# Substitutions in a minibinder against a HEAT repeat protein

The surface that the binder covered was made mostly of helices, with a few connecting loops. It ran from a tyrosine-rich patch near the target's N-terminus, across a middle stretch of hydrophobic and charged side chains, to a largely polar region near the C-terminus. The target was a HEAT repeat protein from Firmicutes bacterium ADurb.Bin300, possibly a single domain of it.

Target sequence: MIENEKNAYKKYYAENPAALSLKFCNELKELGYEFEVPSQTKGFMPKHKETILPIAIRYYQQAKKDEKNFFLDFFHFKGFDEVIPMLLEDFYSPDTPSLTREFIGETFRLICSEKYIDDYLKILANTELGGQRNSIIALLGKLKSDTAIPLLIAALDEGKNITTNAISALGQYKQPEFRPYFERFLDHENSYYRREAKTALKKLDKQLEKEKKST

The starting design was a 65-residue minibinder that faced this surface with its strands, its loops and the beginning of a helix.

Starting sequence: MKLKIKPVAALEYYVEYFDEETKELVEAYARIRNGKLSLVSSADKEVVEEVKEKLKKIFKVEDAD

Co-folded model of the target and the binder:
């Protein structure tokens, strides 16, 4: 597997000698970092954030369109709040490709910051974004934000994967009051709605059982 | 389902397919790392899973965790 990845990067850089990911990797090697393939370089971030983060940000800001995706990987760590304002700006930019915007959304979920909930609520409230909000829905459910609940309930009616993700997010709260929202979908024609509703009800039932045993 | 696959970096692919049921062009971004496929898309889970299964056969790989 690593040899296939090495060969793929060799071919890519032969065809793209000006690639920013190559320049980034060469800069890290000049600083003494050792790695076999470019995808390994994000592994230095937990211990070397103060050195590597400014470099990754600089290359991210130079990168255009799909090239940004490589550098987003450097931000996939819980608690990297400092990059969120920059990523919010790009999330809203009309120049950002839809798939890069989705990667930015996933990056917000992986950082998992409580400090930007109001910004995430604004994204969720913008129904024109459609499925580009899916990682934000998941994030808000993971954070169990009380202020997100009305918007997550409203998302249950949007259809498609928005509904599926809203069921899952509300299920993370494990609140008995949410039971009717899940039961609504148990007979639904969409099998993914049924599956998510059953999972949410199982989580709720397990939580209630655990609470009875602890009392 | 008819897939168009365009490499955008080493083991990273832009994928298009036309969903005949919804009449929509659906976009996805695929990665292969350590022989495992991951996929980013805003499409419905049913469609995403169908695309994943086709890509796994084309690339002879497994799902990522």
């Amino acid at each position: 597997m690593i040899e296939n990845e090495k060969n793929a990067y060799k071919k890519y850089y032969a065809e793209n000698p000006a690639a920013l990911s190559l320049k980034f990797c060469n800069e890290l090697k000049e600083l003494g970092y050792e790695f076999e393939v470019p995808s390994q370089t994000k592994g230095f971030m937990p211990k070397h954030k103060e050195t590597i983060l400014p470099i990754a940000i600089r290359y991210y800001q130079q990168a255009k369109k799909d090239e940004k995706n490589f550098f987003l990987d450097f931000f996939h760590f819980k608690g990297f709040d400092e990059v969120i304002p920059m990523l919010l700006e790009d999330f809203y930019s009309p120049d950002t490709p839809s798939l890069t915007r989705e990667f930015i959304g996933e990056t917000f979920r992986l950082i998992c910051s409580e400090k930007y909930i109001d910004d995430y609520l604004k994204i969720l409230a913008n129904t024109e974004l459609g499925g580009q909000r899916n990682s934000i829905i998941a994030l808000l459910g993971k954070l169990k934000s009380d202020t997100a609940i009305p918007l997550l309930i409203a998302a249950l009616d949007e259809g498609k994967n928005i509904t599926t993700n809203a069921i899952s997010a509300l299920g993370q709260y494990k609140q008995p009051e949410f039971r009717p929202y899940f039961e609504r979908f148990l007979d639904h024609e969409n099998s993914y709605y049924r599956r998510e509703a059953k999972t949410a009800l199982k989580k709720l039932d397990k939580q209630l059982e655990k609470e009875k045993k602890s009392t | 389902m008819k897939l168009k696959i365009k490499p955008v970096a080493a083991l990273e692919y832009y994928v298009e397919y036309f969903d005949e049921e919804t009449k929509e062009l659906v976009e996805a971004y695929a990665r292969i790392r350590n022989g495992k496929l991951s996929l980013v898309s805003s499409a419905d889970k049913e469609v995403v899973e169908e695309v994943k299964e086709k890509l796994k056969k084309i690339f002879k790989v497994e799902d990522a965790d």

All structures, and all judgments of whether binding rose, fell or held steady, were computed rather than measured. Each mutant was made from the best design so far and compared with it.

## Y29→R

When Y29→R was introduced into the binder's third strand, the predicted verdict for binding was impairment. The tyrosine had rested against the target's L99 and F103, whereas the arginine mutant could not be placed reliably on the target. An aromatic ring offers a broad face to hydrophobic neighbours, and replacing it with a flexible, charged side chain probably made a poor match for this patch. Y29 was retained.

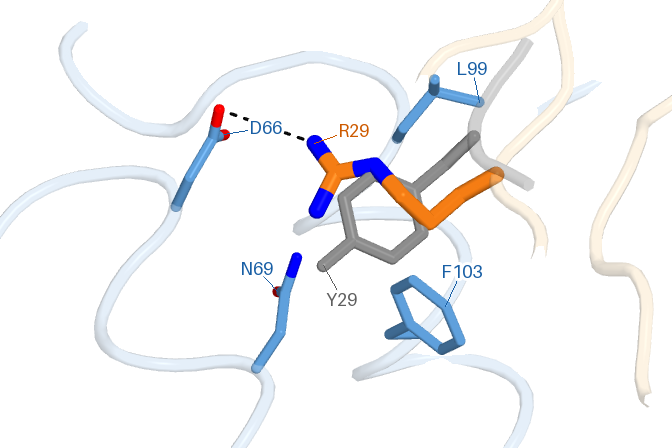
Y29→R is shown with target residues D66, N69, L99 and F103, with the old side chain in gray, the new one in orange and the target's residues in blue, as in every close-up. Dashes in these pictures mark polar contacts in a single prediction; the text goes by what most predictions agree on, which may be fewer bonds.

## A9→F

According to the model, A9→F in the binder's first strand likely enhanced binding. Alanine had reached only the target's Y12. Phenylalanine kept that contact and also met the target's Y9, S21 and F70. The ring seemed to fill space among aromatic side chains that a methyl group had left open, burying more nonpolar surface. This mutant became the best design so far.

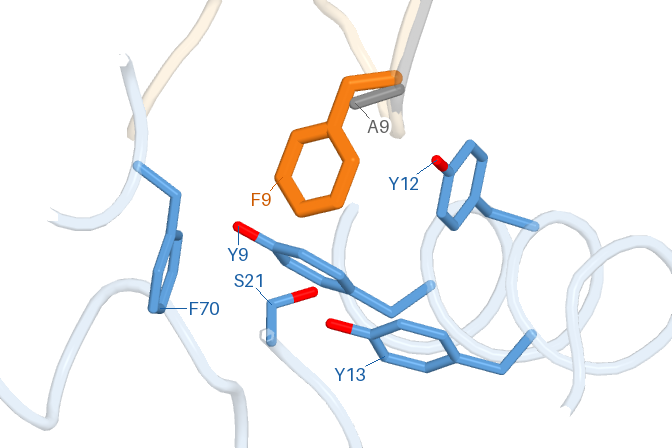
A9→F is shown with target residues Y9, Y12, Y13, S21 and F70.

## A28→W

Tested in the binder's third strand, A28→W came out far behind the best design so far in predicted binding. Alanine had only grazed the target's L99, and with tryptophan the model found no convincing arrangement of the complex. So faint an original contact explained little. Neighbouring side chains in a strand point in opposite directions, and binder residues 27 and 29 faced the target, so the large indole may have crowded the binder's own interior. Alanine stayed.

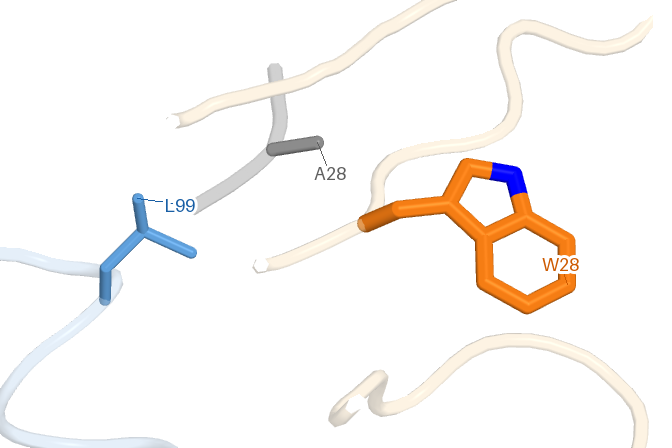
A28→W is shown with target residue L99.

## L11→Y

With L11→Y in the loop after the binder's first strand, the computed verdict was a large impairment. Leucine had lain against E5 and A8 on the target's first helix, but the tyrosine mutant had no dependable docked position. A longer, rigid ring ending in a hydroxyl may have been hard to fit so close to the helix. The substitution was dropped.

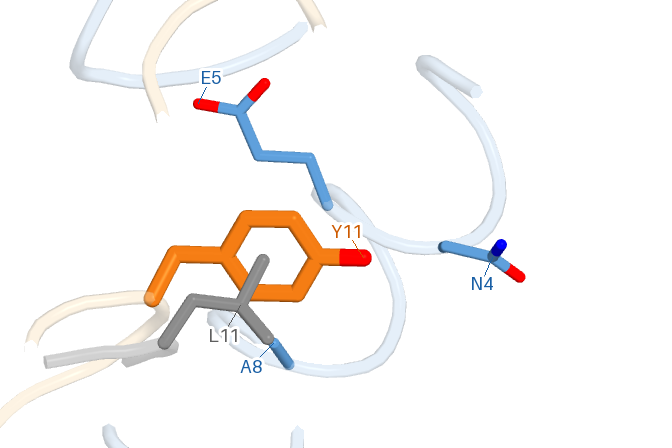
L11→Y is shown with target residues N4, E5 and A8.

## A10→K

The model indicated that A10→K, in the same binder loop, likely diminished binding by a wide margin. Alanine had sat against the target's A8 and Y9. With lysine, the binder's position became too uncertain for contacts to be assigned. One plausible reading was that this snug site had neither room for a long side chain nor a partner for its charge. A10 was kept.

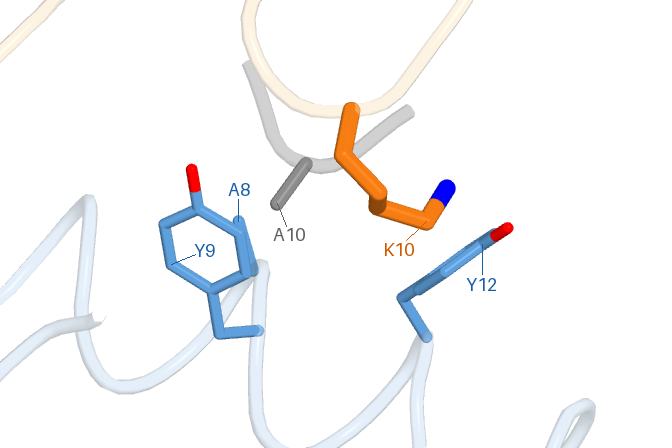
A10→K is shown with target residues A8, Y9 and Y12.

## L11→I

The binder substitution L11→I was predicted to fall behind the best design so far. Isoleucine still touched the target's E5 but exchanged A8 for Y9. Elsewhere, binder V8 gained contact with target D66, while binder S42 lost its backbone hydrogen bond to target E102.

Isoleucine matches leucine in size and is similarly hydrophobic, but branches closer to the backbone. Together with the tyrosine result, this suggested that shape mattered here and that a small mismatch could shift distant contacts. Leucine remained.

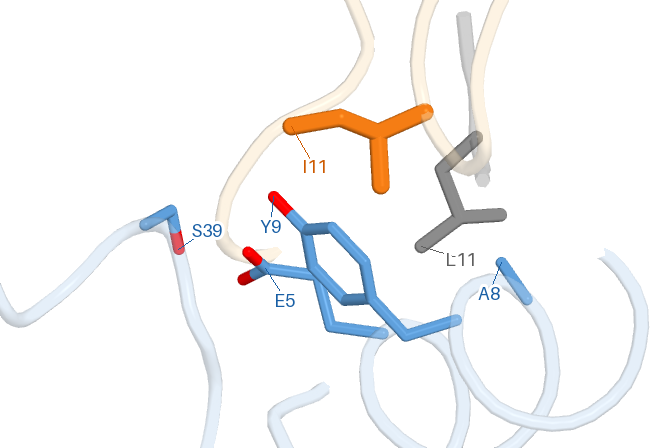
L11→I is shown with target residues E5, A8, Y9 and S39.

## Y14→E

Introducing Y14→E into the binder's second strand brought a predicted improvement in binding. Tyrosine had leaned on the target's L99. Glutamate preserved that contact and added a salt bridge to the target's K65. Binder F9 also picked up target E67, although binder Y29 lost touch with L99.

Glutamate has a short hydrocarbon stem and a charged tip, so it can lie against a leucine while pairing with a lysine. That added charge pairing probably accounted for the gain. The mutant, carrying F9 and E14, became the best design so far.

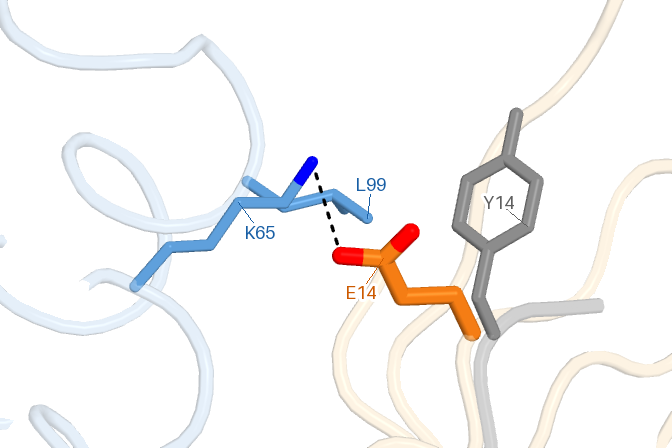
Y14→E is shown with target residues K65 and L99.

## F9→Q

By the model's account, F9→Q in the binder's first strand likely weakened binding greatly. Phenylalanine had touched the target's Y9, Y12, S21, E67 and F70, of which glutamine kept only Y12. Other contacts rearranged too: binder V8 gained target D66, for example, but the salt bridge between binder E14 and target K65 disappeared.

Glutamine thus reached no more of the target than alanine had. The site appeared to reward a broad nonpolar ring, for which a flexible amide could not stand in. F9 stayed.

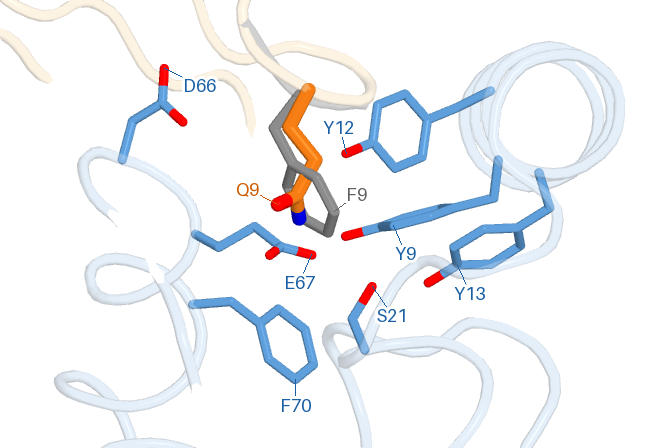
F9→Q is shown with target residues Y9, Y12, Y13, S21, D66, E67 and F70.

## E46→Y

When E46→Y was tested near the start of the binder's helix, it came out far ahead of the best design so far in predicted binding. Glutamate had lain against the target's Y192 and R195. Tyrosine kept both, extended to T164 and E196, and formed a hydrogen bond with E196. Binder E21 also gained a hydrogen bond to target N190, while binder T22 and K45 met target N161 and T164, respectively.

The ring probably supplied a wider packing surface together with a hydroxyl able to donate a hydrogen bond. Removing a negative charge near the target's E196 may also have helped. Y46 was carried forward with F9 and E14.

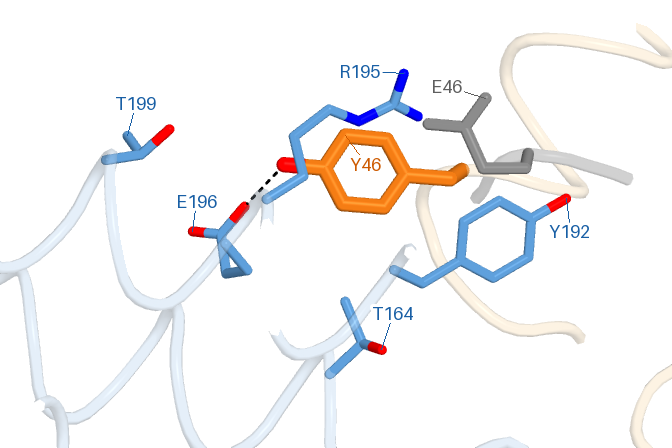
E46→Y is shown with target residues T164, Y192, R195, E196 and T199.

## A10→P

For A10→P in the binder's first loop, the computed verdict was essentially no change. Proline maintained alanine's contacts with the target's A8 and Y9 and added Y12. Farther away, binder E49 formed a salt bridge with target R195, and binder K45 lost contact with target T164. Compact, nonpolar proline seemed to fit where lysine had not, but the extra contacts brought no clear advantage, and alanine was kept.

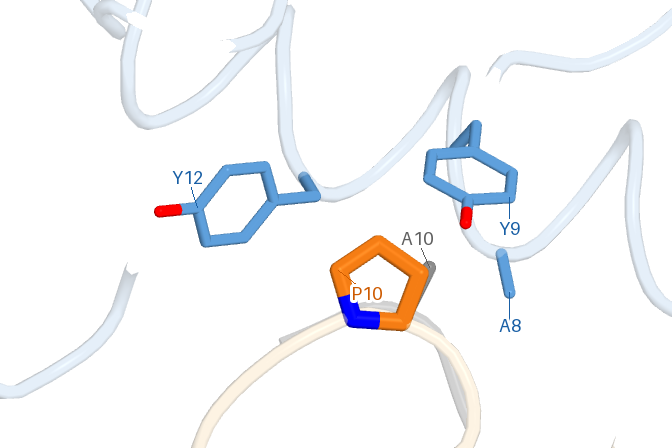
A10→P is shown with target residues A8, Y9 and Y12.

## K45→T

The model suggested that K45→T, at the start of the binder's helix, likely reduced binding sharply. Lysine had touched the target's T164, hydrogen-bonded to S168, made a backbone hydrogen bond with N165 and formed a salt bridge with E196. Threonine held no stable contact with the target. Binder E21 and T22 also lost their interactions with target N190, K160 and N161, although binder E24 gained K160.

Short and uncharged, threonine presumably could not span the gap or pair with the acid, and the surrounding interface appeared to loosen as a result. K45 was retained.

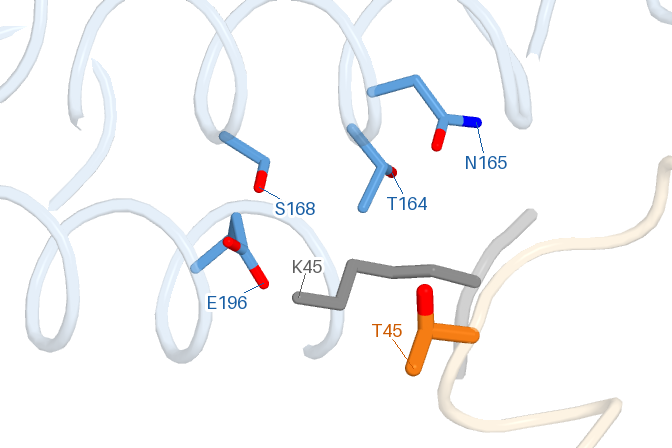
K45→T is shown with target residues T164, N165, S168 and E196.

## R33→V

The R33→V mutant, altered in the binder's third strand, trailed the best design so far in predicted binding. Arginine had formed a salt bridge with the target's E5, hydrogen-bonded to Y9 and rested against S39. Valine merely brushed the target's E5, S39, K42 and D73. Among the losses elsewhere was the salt bridge from binder E14 to target K65. This polar site seemed to need arginine's reach, charge and hydrogen-bond donors, none of which valine offers. Arginine stayed.

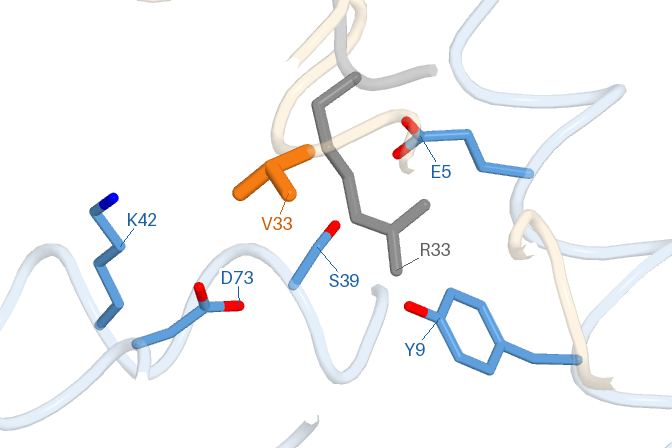
R33→V is shown with target residues E5, Y9, S39, K42 and D73.

## Y46→N

Once Y46→N was introduced into the binder's helix, the predicted verdict was impairment. Asparagine still touched the target's Y192 and made a hydrogen bond to R195, but gave up tyrosine's contacts with T164 and E196. Neighbouring binder K45 also lost its backbone hydrogen bond with target N165.

Asparagine, like tyrosine, lacks glutamate's charge, so neutrality alone did not seem sufficient. The ring's coverage and its reach to E196 were the likelier assets, and Y46 remained.

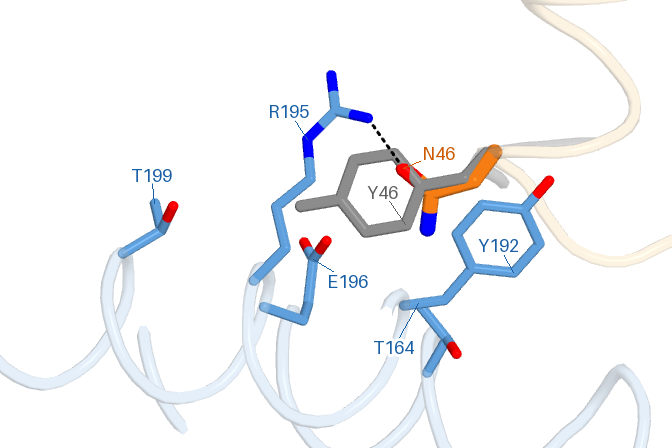
Y46→N is shown with target residues T164, Y192, R195, E196 and T199.

## E27→Q

As modelled, E27→Q in the binder's third strand likely had little effect on binding. Both side chains lay against the target's L99. They are nearly the same shape, and the glutamate had no salt bridge with the target to lose, so the contact probably depended on their shared hydrocarbon stem. E27 was left in place.

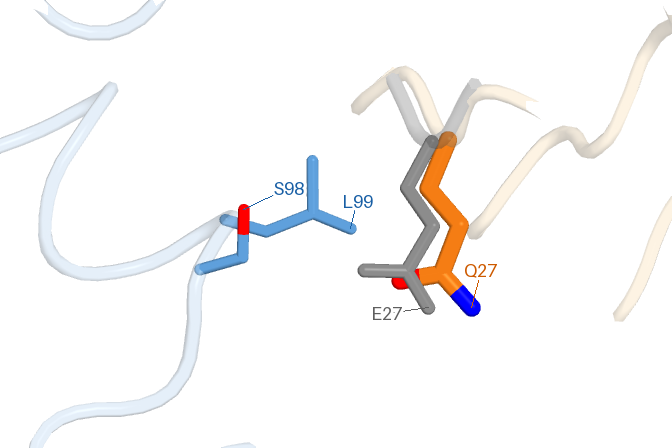
E27→Q is shown with target residues S98 and L99.

## V47→A

When tested in the binder's helix, V47→A came out about level with the best design so far in predicted binding. Valine had rested on the target's Y192, which alanine only skimmed. Binder D19 gained packing and a hydrogen bond with Y192, and binder E21 traded its hydrogen bond with target N190 for one with the backbone of S191. Binder T22 lost target K160 and N161. These changes may have offset one another, or valine may have contributed little to begin with. V47 was kept.

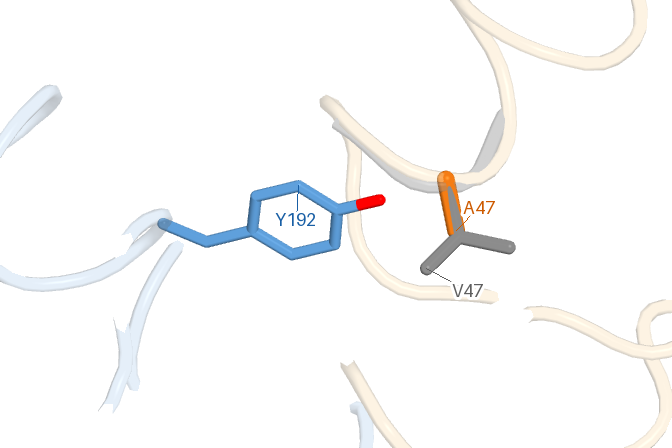
V47→A is shown with target residue Y192.

## The final design

The best design overall combined A9→F, Y14→E and E46→Y. It was predicted to bind far better than the starting design, and its interface was modelled with confidence.

Final sequence: MKLKIKPVFALEYEVEYFDEETKELVEAYARIRNGKLSLVSSADKYVVEEVKEKLKKIFKVEDAD

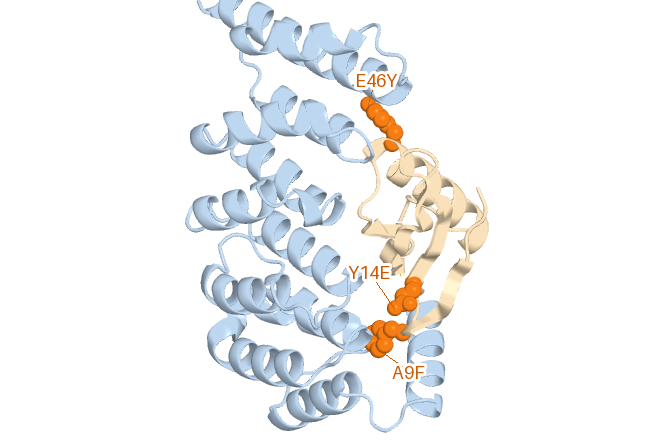
The whole final complex is shown with the target in pale blue, the binder in pale orange and the side chains that differ from the start as orange spheres.

## What this target wanted from a binder

The predictions favored an aromatic side chain at each end of the interface. Binder F9 sat among the target's Y9, Y12 and F70, and binder Y46 lay against Y192 and R195 while hydrogen-bonding to E196. The smaller or more polar alternatives tried at both positions fared worse.

They also favored charged side chains long enough to reach an opposite charge: binder E14 with target K65, binder R33 with target E5, and binder K45 with target E196. Binder R31 paired with target D73, and binder S42 hydrogen-bonded to target E102, N134 and N161, though neither position was varied.

Where the fit appeared tight, the model preferred a compact alanine or proline at binder position 10, leucine at 11 and alanine at 28. It also preferred tyrosine to arginine at 29, while tolerating modest changes at 27 and 47. The things to avoid, by these predictions, were extra bulk at 10, 11 or 28, altered branching at 11, loss of the rings at 9, 29 or 46, and short, uncharged replacements at 33 or 45.